Binder Mutations at the Surface of a Bacterial SGNH Hydrolase

A loop histidine, the H of the family name, marks the site studied here on a bacterial SGNH hydrolase-type esterase domain-containing protein. Around it, loops and helices present an arginine, two tyrosines, several leucines and exposed backbone to a 78-residue minibinder. All structures and effects on binding are computed predictions, not measurements.

Target sequence: MLKGIFSFIGLTVFCANAWAQEKTLVFLGDSLTAGFGLAEDASFPSQIEERLKAEGMGWKVVNAGVSGDTTSGGLKRLPWVMKSKPDAVFVALGSNDGLRGLDPAVSKANLENIVRSLKKSGVRVILAGAQLPVNYGGDYRDAFSKIYPALAKREKVPLYPFLLEGVAMNPRLNLPDGLHPNEEGQKVIAENVFKFLKPILWQK

Starting binder sequence: MISFKDGMNVLENIFKIVKKLYKNGKLTPEKRKEYRKELIKMRKKLKELKKQPDEDKAKKTLEELRAAVMPLFDELGI

The two are predicted to dock like this:
């Protein structure tokens, strides 16, 4: 009798929570996030939204990817991102900084400002790491790649270690430029990132 | 701060991208010729700076390289 009442009450509470206000996840990024060269529904943010909906998790996605964007560009766009009143922001910037050979100290400062500004506004921040191709100088690659774990530790935010994990340098998963994931590459990113995000986004 | 060696690596990476786009039919012969002309010009400038190092001149040349390849970066979504 008490177990039956608890199960009915538990189901009612769960159903009520399923109809609670929808939360907004913003993907703040560059061409990788925008889905450069592809239809928008093939982008990894759109595919993650499909997965979130299929799991009944109560999140909508805003794709704030801008092709060619740098950490400086992302910082400048932050007020615009905030217009969607995000509950969480997935920050994936810095690849273009590195590909262009920009100063890692400048990229680090911009990412720090992005993360701190979002946190000050009460937004949950998830950081995604970037790595440069091996043909870049070892010291530069290392300085650049170290930004992300150090920032995530200092700011106490979750780190997805490498956005392009399982996709980078695979010709079957990239467009002819060898830089931008094709549709299947975007699917791999979406699967990996969703697996990482799911426990974080359930924790409210 | 980017070094001369890092500037050469950026330049050579852009050469590889242009070659790959052309080989895969995503760049017209005219556009390929245009980008390569600019890249070859920048390579010459960087090689001359390697022979006669000048820190201020190297910084200006790297800034000029970035500005000159900005249209290529925009077209490639970089």

Each mutant is built on the best design so far, called the working design, and compared with it. The starting binder has no reliably predicted position on the target.

Mutant 1. Asp6→Ile and Asn9→Gly alter the binder's first helix, where neither original residue has contacts that can be assigned. The variant is predicted to associate far more readily and becomes the working design. Ile6 rests against target Gly101 and Tyr140, while the backbone of Gly9 hydrogen-bonds to target Asn135. A hydrophobic side chain suits an aromatic neighbour, and glycine may permit a closer approach, but the two contributions cannot be separated.

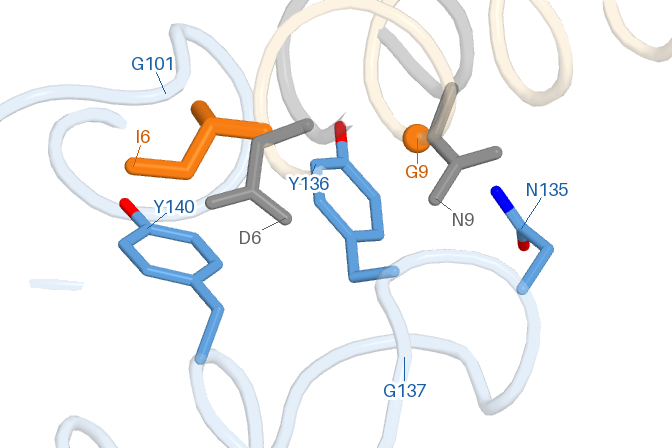
Asp6→Ile and Asn9→Gly, with old side chains in gray, new ones in orange, and target Gly101, Asn135, Tyr136, Gly137 and Tyr140 in blue. Only one of the repeated predictions is pictured each time, with dashes for its possible hydrogen bonds; the text goes by what most predictions agree on, which may be fewer bonds.

Mutant 2. Val10→Ala shortens a first-helix side chain that lies against target Tyr136. In the prediction, this variant binds far worse, and it is set aside. The binder no longer takes a dependable position, suggesting that valine's two extra methyl groups help seat the helix.

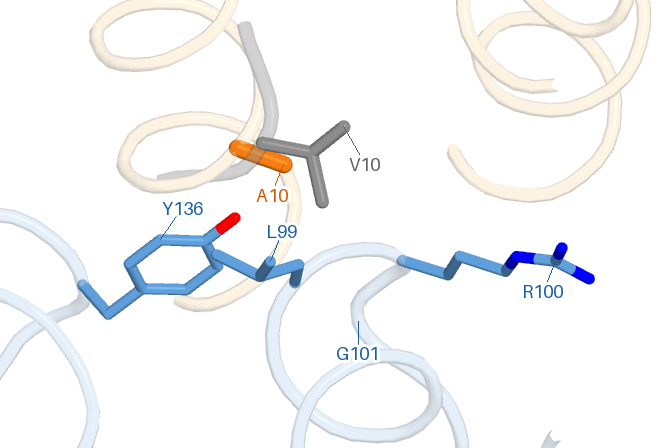
Val10→Ala beside target Leu99, Arg100, Gly101 and Tyr136.

Mutant 3. Arg66→Glu reverses a charge in the third helix, where the arginine packs against target Arg100 and Leu102 and hydrogen-bonds to the backbone of Gly101. The computed call is that binding falls sharply, so arginine stays. Glu66 forms a salt bridge with Arg100, but this apparently cannot replace the packing and backbone bond of a long hydrogen-bond donor.

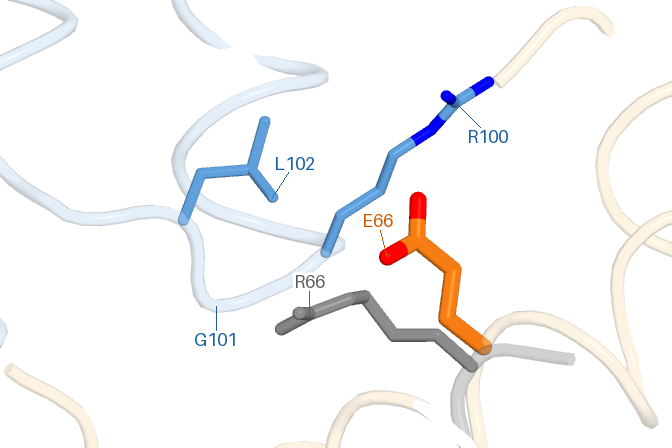
Arg66→Glu near target Arg100, Gly101 and Leu102.

Mutant 4. Gly9→Lys is combined with Arg66→Tyr, changing the residues that bond to target Asn135 and Gly101, respectively. Predicted affinity moves downward, and neither mutation is kept. Lys9 leans on target Tyr136, Tyr66 only grazes Arg100, and both original bonds disappear. Elsewhere, binder Val10 and Met70 meet Arg100, Ile17 leaves target Leu179, and the backbone bonds of the binder's tail rearrange. Either mutation could be responsible.

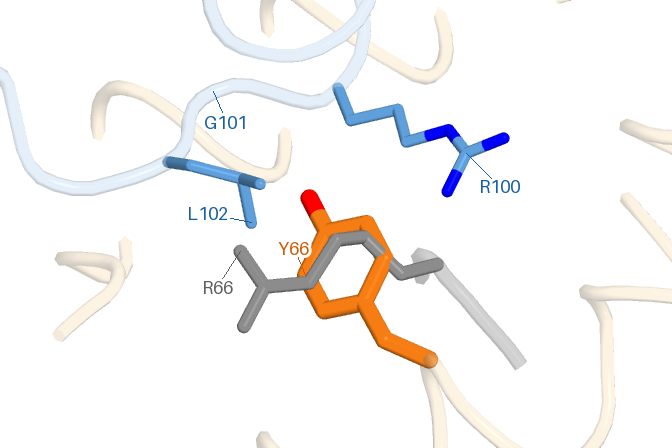
Arg66→Tyr near target Arg100, Gly101 and Leu102.

Mutant 5. Asn13→Gln adds one methylene to a first-helix residue that both hydrogen-bonds to and lies against target Tyr136. It would seem that this leaves predicted affinity far higher, and the mutant becomes the working design. Gln13 keeps the packing but redirects its bond to target Asn135, while binder Val10 eases away from Tyr136. The extra reach probably lets one side chain engage both target residues.

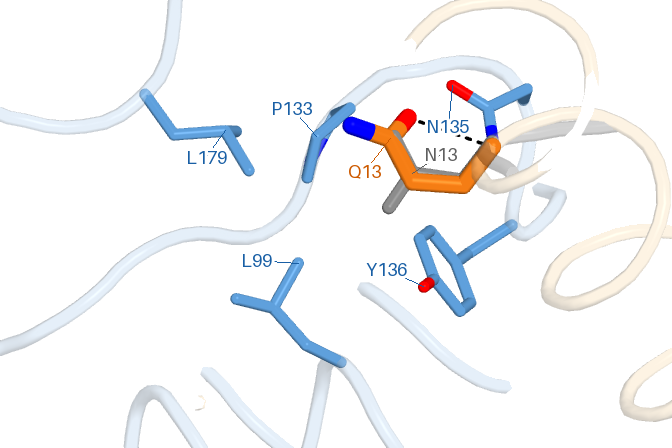
Asn13→Gln among target Leu99, Pro133, Asn135, Tyr136 and Leu179.

Mutant 6. Ile78→Phe enlarges the binder's last residue, which packs against target Leu99 and bonds through its backbone to Arg100. The variant is expected to associate less readily, and isoleucine is retained. Phe78 preserves both interactions and adds target Leu179 and His180, and binder Val10 returns to Tyr136. These gains do not explain the decline, though the rigid ring may fit less comfortably.

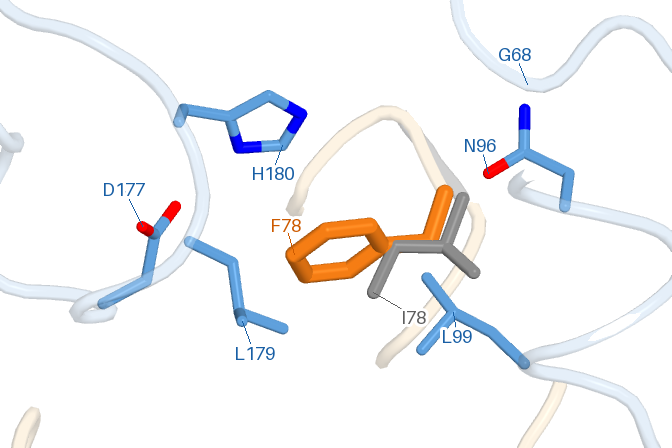
Ile78→Phe among target Gly68, Asn96, Leu99, Asp177, Leu179 and His180.

Mutant 7. Lys20→Gln accompanies Arg66→Met. The lysine, in the first helix, skims target Pro176, Asp177 and Gly178, while the arginine now bonds to the backbone of both Arg100 and Gly101 and packs against Arg100 and Leu102. As modelled, the variant binds far worse and is dropped. Gln20 settles against Asp177, but Met66 hardly reaches Arg100. Methionine cannot donate arginine's hydrogen bonds, a plausible cause that this pairing does not isolate.

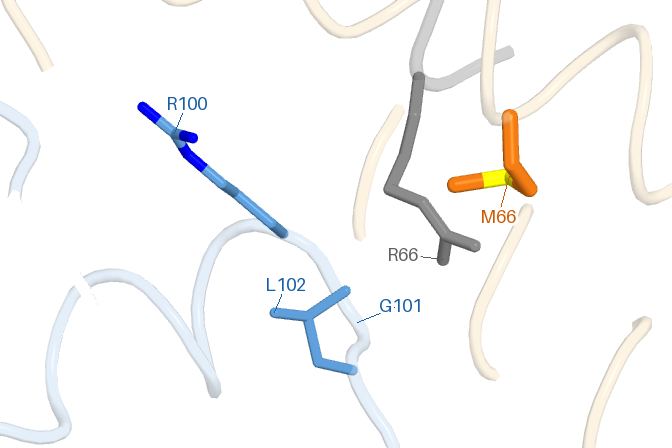
Arg66→Met near target Arg100, Gly101 and Leu102.

Mutant 8. Lys20→Asn removes length and charge from the residue skimming target Pro176 to Gly178. Here the prediction for binding is essentially flat, and the working design stands. Asn20 touches the same loop just as lightly, so the lysine's charge appears to contribute little despite the nearby Asp177.

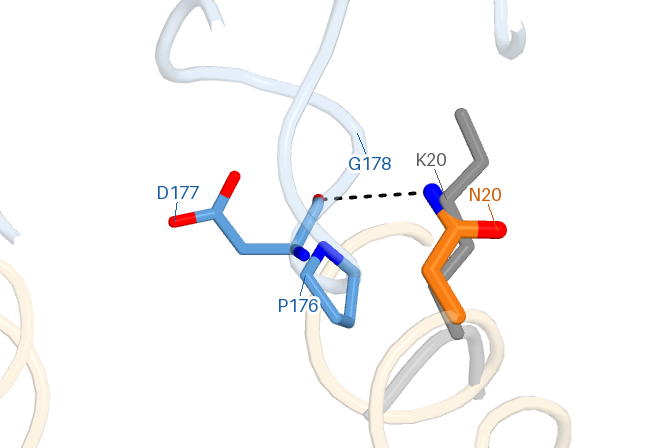
Lys20→Asn beside target Pro176, Asp177 and Gly178.

Mutant 9. Val10→Ala is now made alongside Gln13, where the valine only brushes target Leu99, Arg100, Gly101 and Tyr136. Under this mutation, computed affinity drops steeply, and valine stays. Ala10 packs against Tyr136 and binder Lys20 against Asp177, but Gln13 loses its bond to Asn135. Valine may act as a spacer that holds the helix in position for its neighbours.

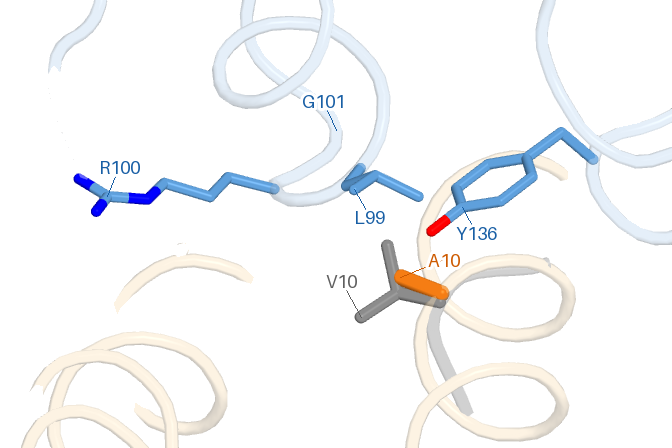
Val10→Ala near target Leu99, Arg100, Gly101 and Tyr136.

Mutant 10. Glu12→Asp shortens a first-helix side chain resting on target Asn135. The mutation appears to leave predicted affinity lower and is not adopted. Asp12 still meets Asn135, and binder Lys20 gains Asp177, so the contacts offer no clear explanation. Aspartate's weaker tendency to form helices is one possibility.

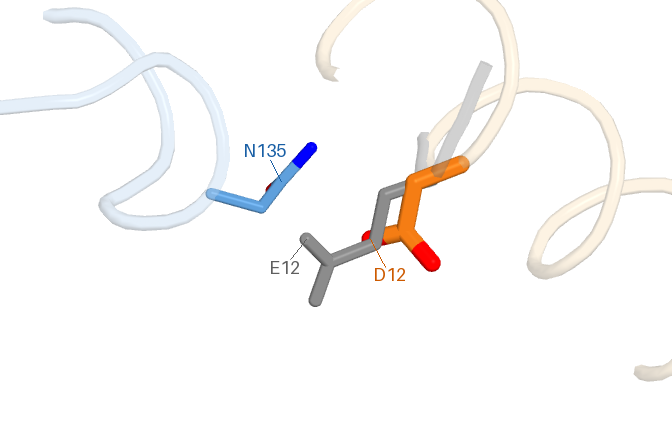
Glu12→Asp beside target Asn135.

Mutant 11. Glu75→Arg reverses the charge of a third-helix residue at the edge of target Phe36. The variant is predicted to associate less readily, so glutamate remains. Arg75 finds no lasting partner. Binder Ile2, Lys20 and Phe73 gain packing against target Asp103, Asp177 and Leu99, respectively, but Ile17 leaves Leu179, and Arg66 loses its Arg100 packing and Gly101 bond. The cost seems indirect, arising from a shifted pose.

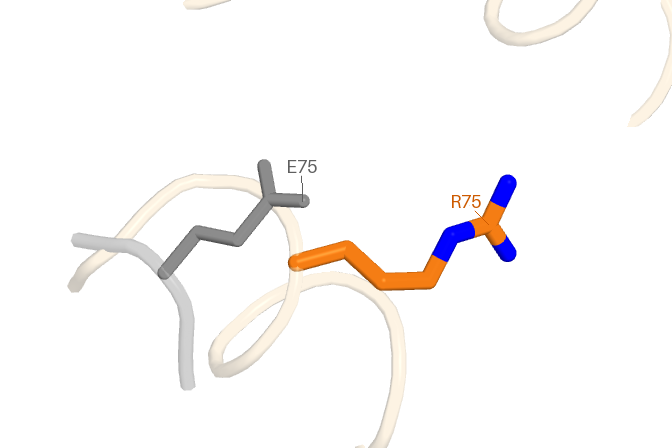
Glu75→Arg, with no target residue close enough to be drawn.

Mutant 12. Gln13→Ile exchanges the amide that bonds to target Asn135 and packs against Tyr136 for a branched hydrocarbon. This variant is expected to bind worse and is discarded. Ile13 makes only glancing contact with target Pro133, Asn135 and Tyr136. Taken with the asparagine result, this suggests that the position needs both reach and a polar tip.

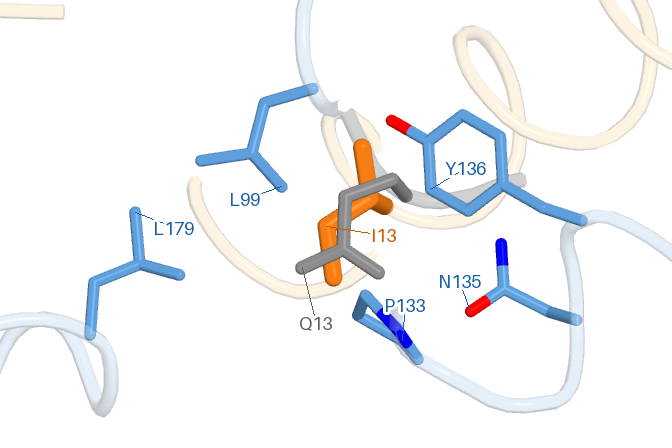
Gln13→Ile among target Leu99, Pro133, Asn135, Tyr136 and Leu179.

Mutant 13. Gly77→Leu adds a side chain in the binder's tail, where the glycine backbone hydrogen-bonds to target Ser31 and the backbone of Gly68. The computed call is that binding is down substantially, and glycine is kept. Leu77 packs against target Phe36 and holds the Gly68 bond, but the Ser31 bond goes, as do binder Leu76's backbone bond to His180 and Arg66's packing against Arg100. Glycine's small size and flexibility probably let the tail nestle here.

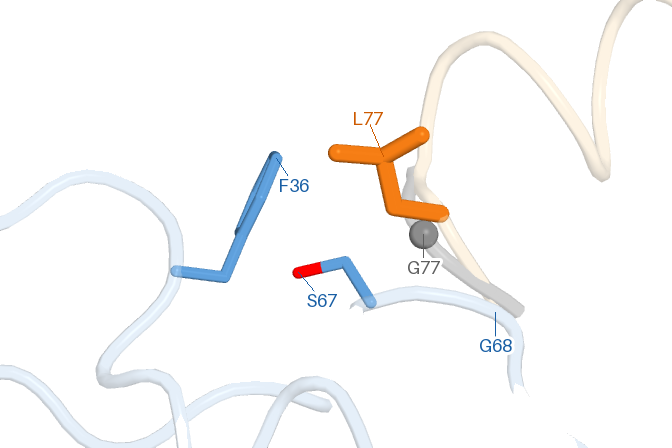
Gly77→Leu near target Phe36, Ser67 and Gly68.

Mutant 14. Val10→Ala and Ile78→Phe together shrink the residue brushing target Leu99 to Gly101 and Tyr136, and enlarge the one contacting Leu99 and Arg100. Modelled affinity moves far downward, and the pair is rejected. Ala10 grazes Leu99 and Tyr136, Phe78 adds Asp177, Leu179 and His180, and binder Leu21 meets Pro176. Binder Gly77 takes over the His180 bond from Leu76 and releases Gly68. The larger ring apparently cannot compensate for the smaller residue at position 10.

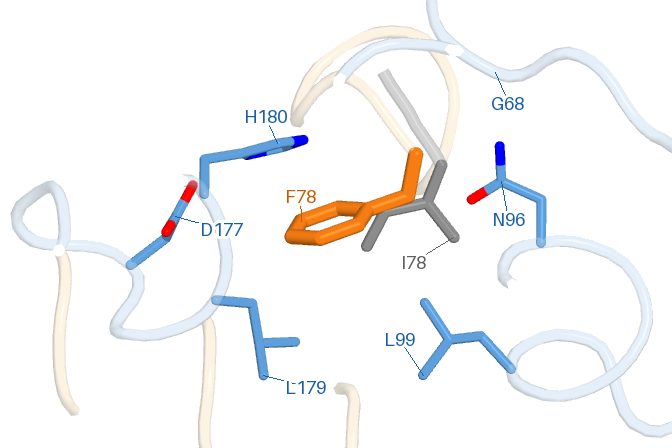
Ile78→Phe surrounded by target Gly68, Asn96, Leu99, Asp177, Leu179 and His180.

Mutant 15. Lys20→Asn, at the fringe of target Pro176 to Gly178, is paired with Asp56→Ala, at a third-helix position without persistent target contact. The pair would seem to leave predicted affinity about where it was, and neither is carried forward. Asn20 still skims the loop and Ala56 finds no partner, consistent with both being peripheral.

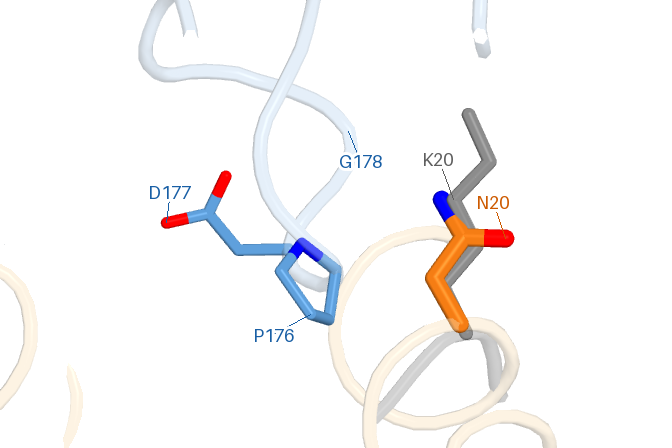
Lys20→Asn next to target Pro176, Asp177 and Gly178.

The best design overall is mutant 5, carrying Asp6→Ile, Asn9→Gly and Asn13→Gln. It has a confidently modelled interface and is predicted to bind far better than the starting binder.

Final binder sequence: MISFKIGMGVLEQIFKIVKKLYKNGKLTPEKRKEYRKELIKMRKKLKELKKQPDEDKAKKTLEELRAAVMPLFDELGI

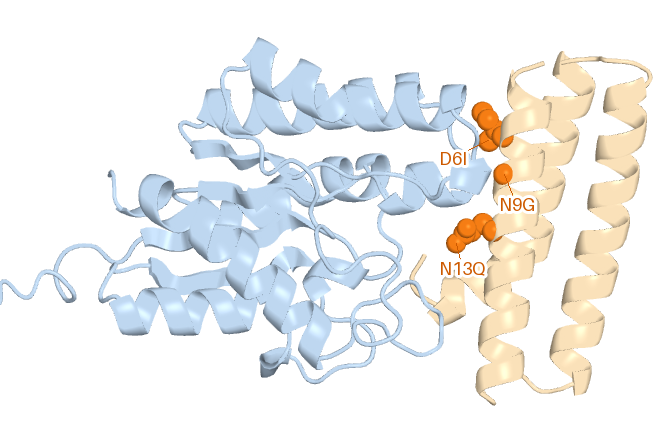
The whole final complex, with the target in pale blue, the binder in pale orange and the side chains that differ from the start as orange spheres.

Against this target, the predictions favor a first helix fitted closely along Asn135, Tyr136 and Tyr140. On the binder, that means hydrophobic Ile6 together with small Gly9, the bulk of valine at 10, glutamate over aspartate at 12, and a long amide at 13. In the model, binder Lys16 adds a bond to Asn135, while Ile17, Leu21, Asn24 and Lys26 line the target loop from Pro176 to Leu179.

Target Arg100 to Leu102 appears best served by binder Arg66, a long donor that reaches the backbone, with Phe73 packing nearby. The binder's tail, Leu76 to Ile78, bonds through its own backbone to target His180, Ser31, Gly68 and Arg100, and is favored with glycine at 77 and isoleucine at 78. Binder positions 20 and 56 tolerate the neutral replacements asparagine and alanine. The predictions argue against shrinking Val10, replacing Arg66, reversing the charge of Glu75, or adding bulk to the tail, even where doing so creates new contacts.